Scientist: The target is the small CPxCG-related zinc finger protein from Halorubrum: MTDEVPDTCARCGDTIPGRPSVFDLKPDYREYLEEERDLDWFPMGPVVVCCSDCSHRLDHLHEALSEHRAYGSDEQTEEIELMLFGELDDLDLDGVVDHGHFL

The starting binder is: SLVKKYELLVEVDGKTYILTLEITDDTVIATPEDGVTVEAVKDGDTLTITIGKDNIVILRISDNGILYLADVYNKASDKPLPFHIWSRKLN

Co-folded model of the target and the binder:
């Protein structure tokens, strides 16, 4: 686990021009990563360092999942879960940092 | 009831604190690695941890039983201090 903020997007790997965007790693998503990647120390306030396009993608998936959990069918919810958690599986964990870097 | 155990690493103002948390349905016990004074109080799903005199860490337990950071601040400071907090499960 690094204490530095990288200059590349955790989702796509591209160099981030200027100020990075961040995706708040909600408790469910943090727990998933800790369990699935058998992590030791992990940030308690984790954010994912992203380019703008990738942060918008993750935000849209999060919002879609929230809506379908509340009002959607089980099938639609499962499809969105697979997409979002698939994105989480592919993240570069060097780009998951503590929110304290972004006060 | 089951006891969930975590280790917290809290970094602020050039200082690092390491605590062990033992959490049950009704209680939390926070044990510091060093001689710093630590107090911990559980009220429902909210855990309030005081490190030293003024550093306050607020944790919550989600509906799914997941421990997460709700707030952190120094109660003697008028401006926000950058806290960095990591955890690991012990059981």
């Amino acid at each position: 686990m690094t204490d530095e903020v990288p200059d590349t997007c955790a989702r796509c790997g591209d160099t981030i021009p200027g100020r990075p965007s961040v995706f708040d790693l909600k408790p469910d998503y943090r727990e998933y990563l800790e369990e699935e990647r058998d992590l030791d120390w992990f940030p308690m306030g984790p954010v994912v360092v992203c380019c703008s396009d990738c942060s918008h993608r993750l935000d849209h998936l999060h919002e879609a999942l929230s809506e379908h959990r509340a009002y959607g069918s089980d099938e639609q919810t499962e499809e969105i879960e697979l997409m979002l958690f698939g994105e989480l599986d592919d993240l570069d964990l060097d780009g998951v940092v503590d929110h304290g870097h972004f006060l | 009831s089951l006891v969930k155990k975590y280790e917290l690493l809290v970094e602020v103002d050039g200082k690092t604190y390491i605590l062990t948390l033992e959490i049950t349905d009704d209680t939390v016990i926070a044990t510091p690695e060093d001689g710093v004074t630590v107090e911990a109080v559980k009220d429902g799903d909210t855990l309030t941890i005081t490190i030293g005199k003024d550093n306050i860490v607020i944790l919550r337990i989600s509906d799914n039983g997941i421990l997460y950071l709700a707030d952190v601040y120094n109660k003697a400071s008028d401006k926000p201090l950058p806290f960095h907090i990591w955890s690991r499960k012990l059981n």

All structures and binding outcomes here are computed, not measured.

For the first trial, predict the consequence of the binder mutation Glu7→Lys for target engagement.

Colleague: Probably much weaker engagement. Glu7 rests against target Trp41, and with lysine no reliable complex emerges. The charge reversal may be responsible, though that contact alone doesn't explain it.

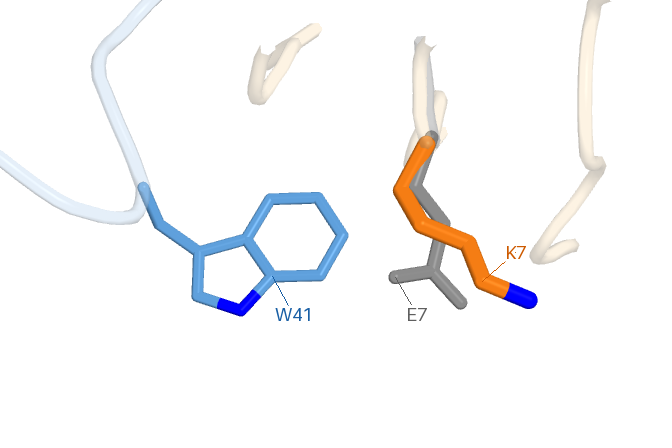
Glu7→Lys beside target Trp41, with the old side chain gray, the new one orange and the target blue. In every panel, a dashed line is a polar contact in that particular model; the discussion ignores those that don't recur across predictions.

Scientist: Would Pro82→Ile/Ile85→Val/Trp86→Tyr strengthen the predicted grip?

Colleague: Yes, it strengthens modelled binding, and this variant becomes the parent for further mutations. Tyr86 keeps tryptophan's contacts with target Trp41, Phe42 and Pro43, adding Thr2 and Asp98. Val85 retains the backbone hydrogen bond to target Met44, while loop position 82 shifts from target Leu103 to Gly100. A hydroxyl-bearing ring may suit this polar-edged hydrophobic patch, but no single mutation can take the credit.

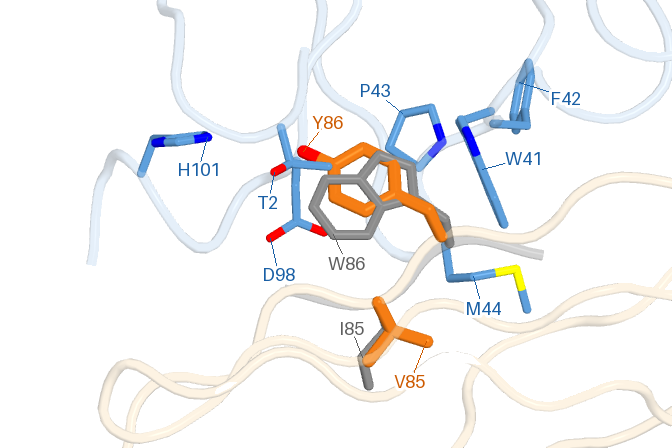
Trp86→Tyr/Ile85→Val with target Trp41, Phe42, Pro43 and Met44.

Scientist: Does His84→Arg/Tyr86→Trp raise, lower or preserve predicted binding?

Colleague: It lowers it sharply. Arg84 trades a hydrogen bond to target Asp98 for one to His101 and a salt bridge with Asp3. Trp86 loses target Thr2 and Asp98 while gaining Met1. Both changes reduce contact with Asp98, which may matter.

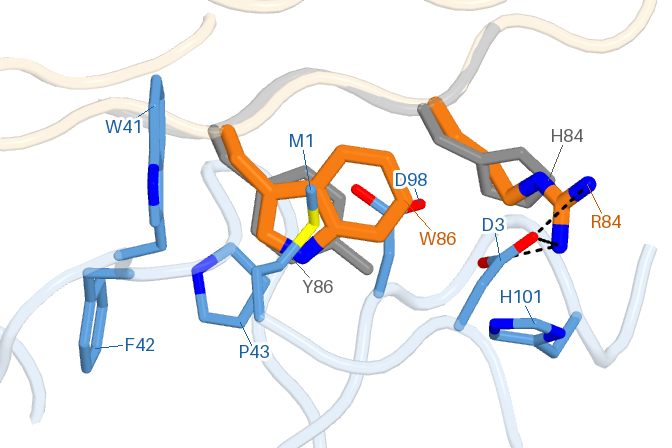
His84→Arg/Tyr86→Trp with target Asp3, Trp41, Asp98 and His101.

Scientist: Tell me whether Tyr86→Val gains or loses predicted affinity.

Colleague: It loses a great deal, leaving no dependable binding pose. Valine is probably too short to replace a ring spanning target Trp41, Phe42 and Pro43.

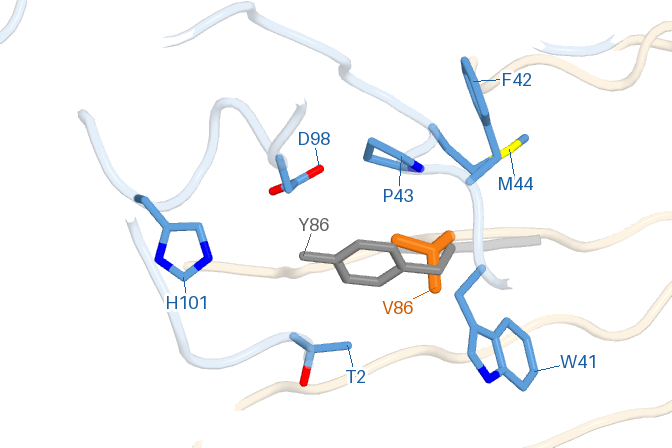
Tyr86→Val with target Trp41, Phe42 and Pro43.

Scientist: Is Leu69→Tyr likely to strengthen binding?

Colleague: No, it probably weakens it. Leucine packs against target Met44, whereas tyrosine meets His99. Neighbouring binder residues gain contacts, but Tyr68 loses its hydrogen bond to target Glu31, and Ile82 leaves target Gly100. The larger ring seems to shift the fit.

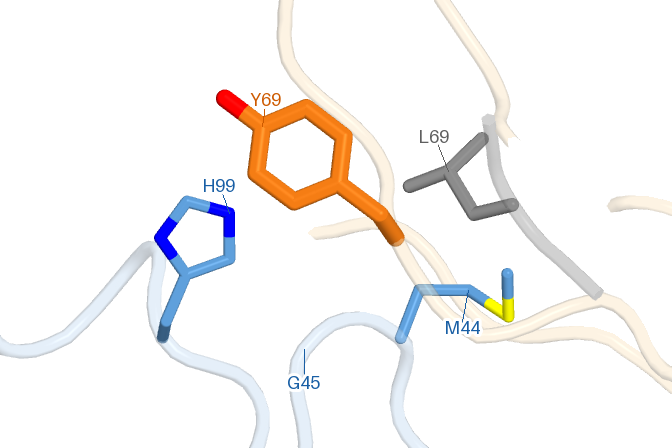
Leu69→Tyr with target Met44, Gly45 and His99.

Scientist: Predict what Ile66→Arg/His84→Asn/Tyr86→Leu does to engagement.

Colleague: Probably far weaker engagement, with no credible complex. In the parent, Ile66 lies against the target helix at Arg30, Glu31 and Glu34, and His84 bonds to target Asp98. Losing the Tyr86 ring could be enough, given the valine result, but the effects aren't separable.

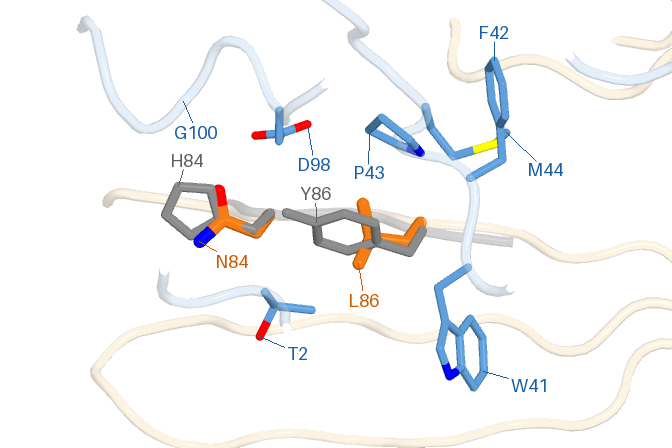
His84→Asn/Tyr86→Leu with target Trp41, Phe42, Asp98 and Gly100.

Scientist: Would His84→Arg alone tighten the modelled grip?

Colleague: No, it is predicted to weaken it. Arginine again reaches target Asp3 and His101 but gives up the hydrogen bond to Asp98, suggesting that compact histidine fits better. The drop is smaller than with Tyr86→Trp included, which favors tyrosine at binder position 86, at least alongside Arg84.

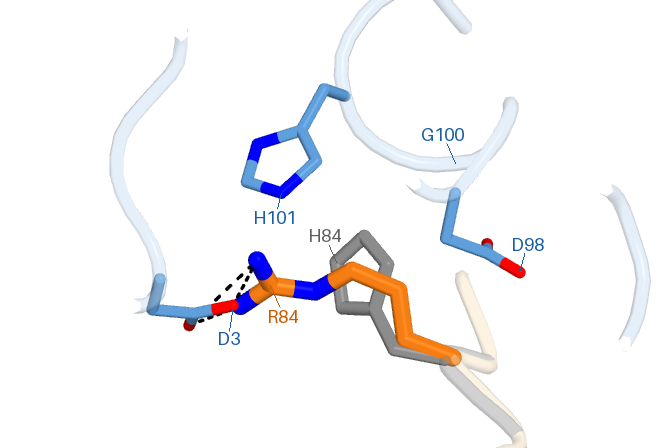
His84→Arg with target Asp3, Asp98, Gly100 and His101.

Scientist: Indicate whether Tyr6→His/Ile66→Leu/Leu69→Phe raises, lowers or preserves predicted binding.

Colleague: It lowers it greatly. His6 loses a glancing contact with target Glu34, and Leu66 loses target Arg30. Phe69 keeps target Met44, adding a backbone hydrogen bond there and contact with His99. These mixed changes don't readily explain such a large drop.

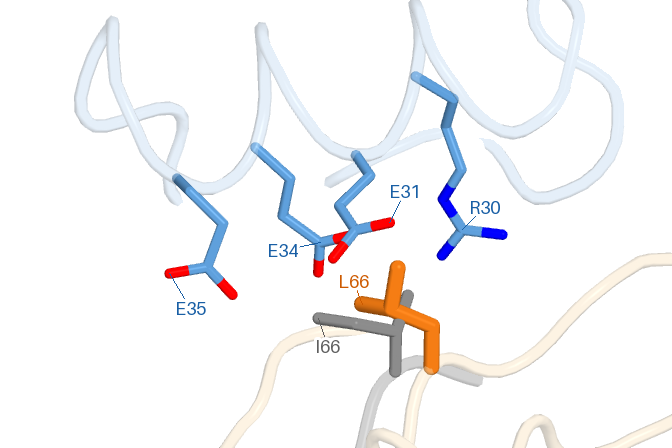
Ile66→Leu with target Arg30, Glu31 and Glu34.

Scientist: Does Glu11→Asp/Arg88→Glu gain or lose computed affinity?

Colleague: It loses heavily, and the binder cannot be placed reliably. Arg88 lies against target Trp41 and forms a salt bridge with Asp40, so glutamate plausibly turns attraction into repulsion. Binder position 11, near target Asp3 in the parent, stays acidic, and its share is unknown.

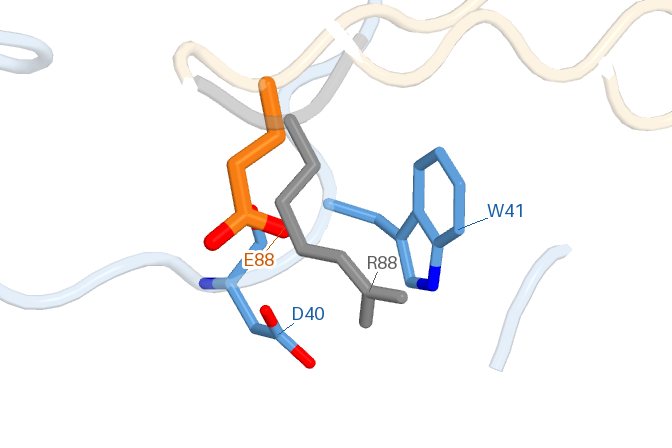
Arg88→Glu with target Asp40 and Trp41.

Scientist: Is Ile82→Phe/Arg88→Tyr/Lys89→Pro likely to strengthen binding?

Colleague: No, it probably weakens it severely, and no trustworthy pose remains. Tyrosine cannot keep the salt bridge to target Asp40, and phenylalanine may crowd target Gly100. Lys89 has no stable contact in this parent, but proline could distort the binder's last strand.

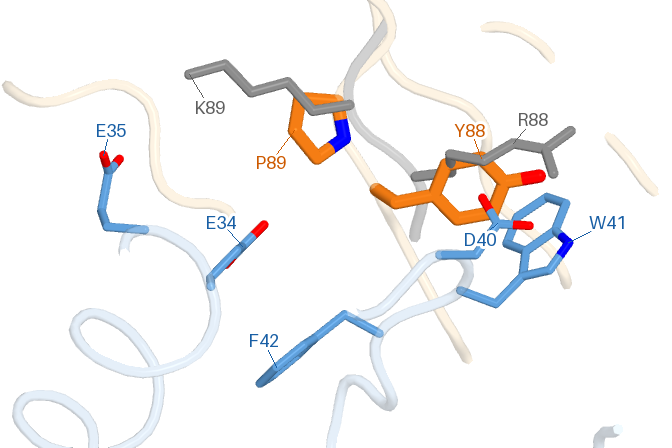
Arg88→Tyr/Lys89→Pro with target Glu35, Asp40 and Trp41.

Scientist: Predict the effect of Leu59→Ala/Ser87→Glu on engagement.

Colleague: Probably much weaker engagement, without a convincing complex. Ser87 pairs with the backbone of target Phe42 and sits against Met44, which binder Leu59 also grazes. A charge may be unwelcome beside those nonpolar residues, and alanine could leave a cavity.

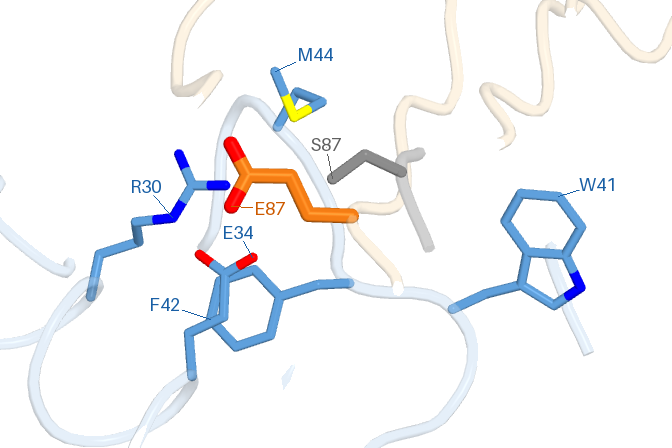
Ser87→Glu with target Glu34, Phe42 and Met44.

Scientist: Would Glu7→Ser/Val85→Thr/Tyr86→Val strengthen the expected grip?

Colleague: No, the predicted grip is far weaker and the pose uncertain. Serine shortens the side chain beside target Trp41, and threonine adds polarity beside target Met44. Tyr86→Val is already damaging alone, so this says little about the other two.

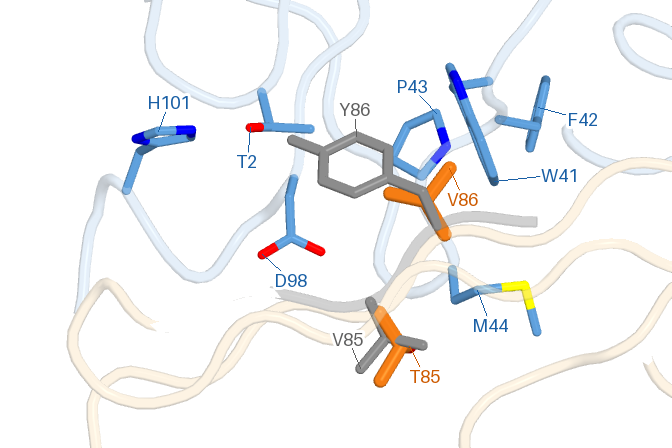
Val85→Thr/Tyr86→Val with target Trp41, Pro43 and Met44.

Scientist: Does Ser87→Met raise, lower or preserve modelled binding?

Colleague: It raises it, giving a new parent. Met87 keeps the backbone bond to target Phe42 and the contact with Met44, where a longer nonpolar chain probably fills space better. Elsewhere, binder Ile66 exchanges target Arg30 for Pro27 and Asp28, Tyr86 gains target Met1, and Tyr68 loses target Glu31.

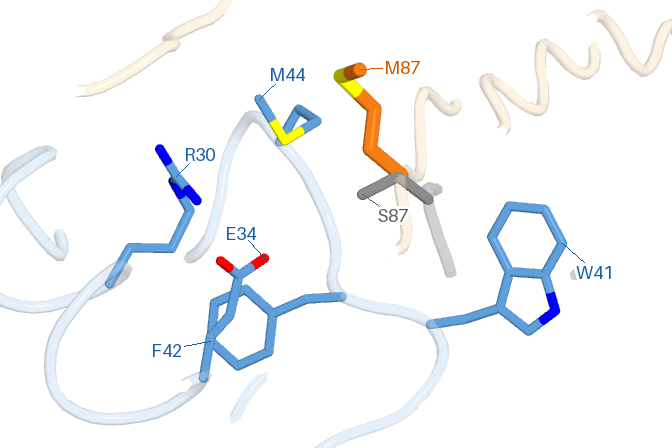
Ser87→Met with target Arg30, Phe42 and Met44.

Scientist: Tell me whether Ile66→Phe/Leu67→Tyr/Lys89→Ala gains or loses predicted affinity.

Colleague: It loses substantially, with no reliable placement. In this parent, Lys89 forms salt bridges with target Glu31 and Glu35, which alanine cannot make. The new rings may also crowd the target helix, where binder Ile66 packs and Leu67 makes a backbone hydrogen bond to target Arg30.

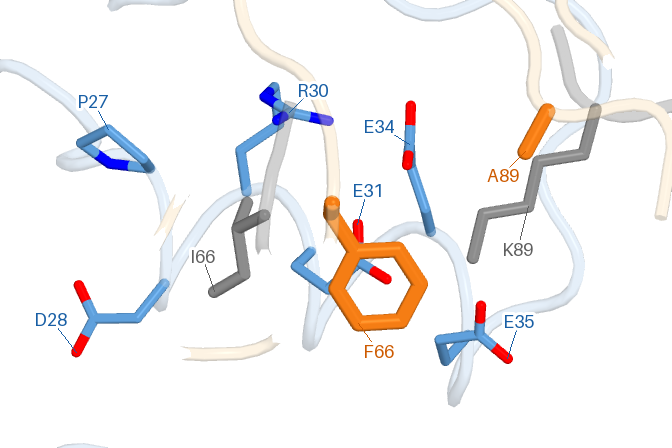
Ile66→Phe/Lys89→Ala with target Pro27, Glu31 and Glu35.

Scientist: Is Leu69→Gln/Ile82→Leu/Phe83→Tyr likely to strengthen binding?

Colleague: No, it probably weakens it greatly, leaving the complex unresolved. Glutamine puts a polar group where leucine meets target Met44, while the other mutations alter the binder loop near target Asp98 and Gly100. Either site could be responsible.

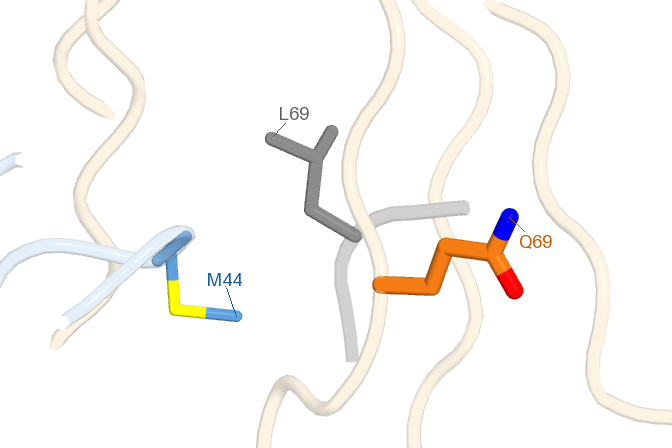
Leu69→Gln with target Met44.

Scientist: Predict how Glu7→Lys/Tyr68→Phe/Arg88→Gln affects engagement.

Colleague: Probably far weaker engagement, with no dependable pose. It repeats the harmful lysine near target Trp41 and removes the charge that pairs with target Asp40. Any effect of losing the hydroxyl from Tyr68, which rests on target Pro27, is masked.

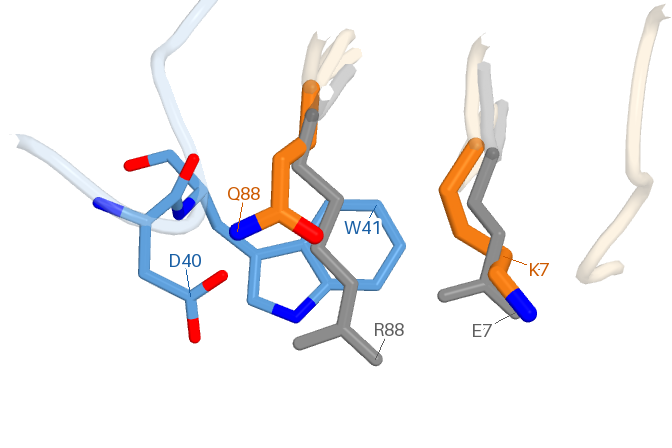
Glu7→Lys/Arg88→Gln with target Asp40 and Trp41.

Scientist: Would Ile18→Lys/Ser62→Asp strengthen the modelled grip?

Colleague: Yes, predicted binding strengthens, and this becomes the parent. Neither original residue contacts the target consistently. Lys18 now lies against target Trp41, and Asp62 brushes target Pro27. Lysine's long chain and positive tip can both favor an aromatic ring, though neither mutation is tested alone.

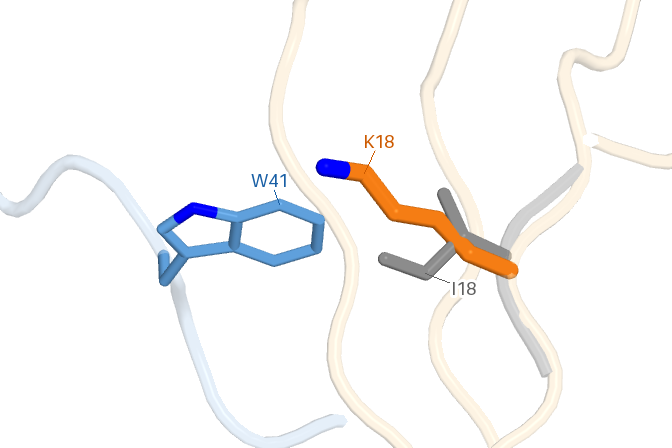
Ile18→Lys with target Trp41.

Scientist: Indicate whether Lys18→Arg/Asp62→Ser/Tyr68→Arg raises, lowers or preserves predicted binding.

Colleague: It lowers it sharply. Arg18 only skims target Trp41. Ser62 and Arg68 leave target Pro27 for faint contacts elsewhere, binder Ile66 loses target Pro27 and Asp28, and Met87 loses packing against target Phe42. Looser packing across both patches is a plausible cause.

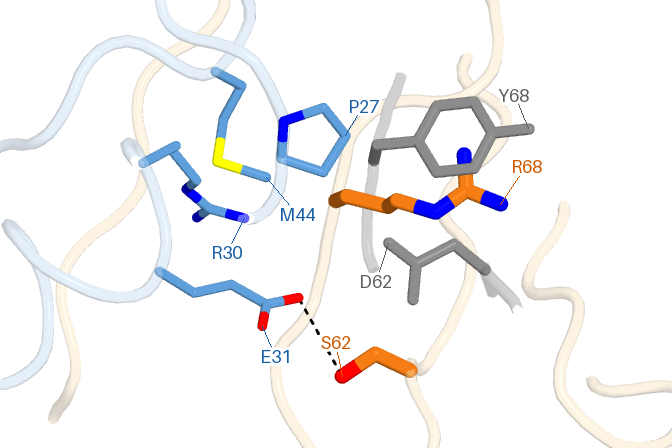
Asp62→Ser/Tyr68→Arg with target Pro27, Arg30, Glu31 and Met44.

Scientist: Does Leu9→Asp/Leu59→Met gain or lose expected affinity?

Colleague: It loses a great deal, and no credible complex remains. Leu9 contacts target Met1 and Trp41, nonpolar partners that probably suit aspartate poorly. Leu59 only grazes target Met44, but its replacement may contribute.

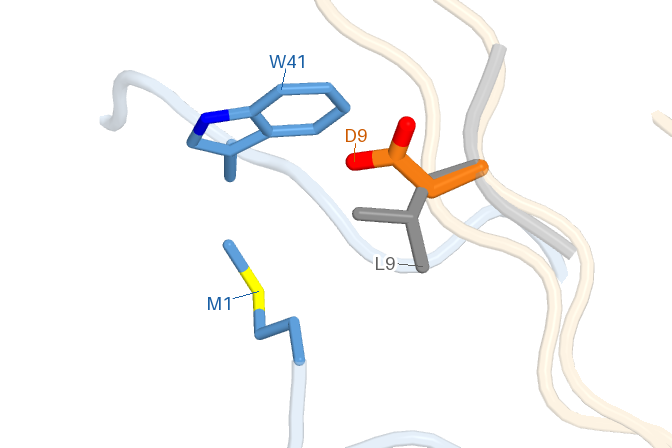
Leu9→Asp with target Met1 and Trp41.

Scientist: Which design comes out best overall?

Colleague: The one carrying Ile18→Lys/Ser62→Asp/Pro82→Ile/Ile85→Val/Trp86→Tyr/Ser87→Met. It is predicted to bind far better than the start, with a confidently modelled interface.

Its sequence is: SLVKKYELLVEVDGKTYKLTLEITDDTVIATPEDGVTVEAVKDGDTLTITIGKDNIVILRIDDNGILYLADVYNKASDKPLIFHVYMRKLN

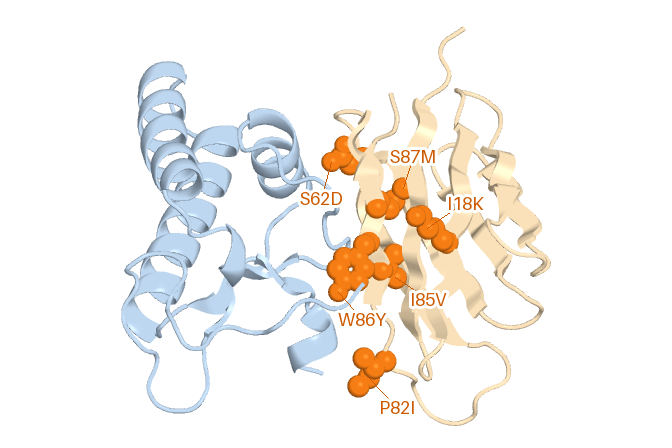
The whole final complex, with the target pale blue, the binder pale orange and the mutated side chains as orange spheres.

Scientist: What does this target want from a binder?

Colleague: The predictions favor a strand that pairs with the target's loop, using the backbones of binder Val85 and Met87 to bond with target Met44 and Phe42. Along that strand, they favor histidine at 84 for target Asp98, tyrosine at 86 across target Trp41 to Pro43, nonpolar methionine at 87, and arginine at 88 for target Asp40.

Around it, the favored binder surrounds target Trp41 with Glu7, Leu9 and Lys18, sets Leu69 against target Met44, and meets the target helix with Ile66, Tyr68 and positively charged Lys89.

The clearest things to avoid in the binder are lysine at 7, tyrosine at 69, arginine at 84 and valine at 86. Acidic residues at 9, 87 and 88 also look unfavorable, though that evidence comes only from combined mutations.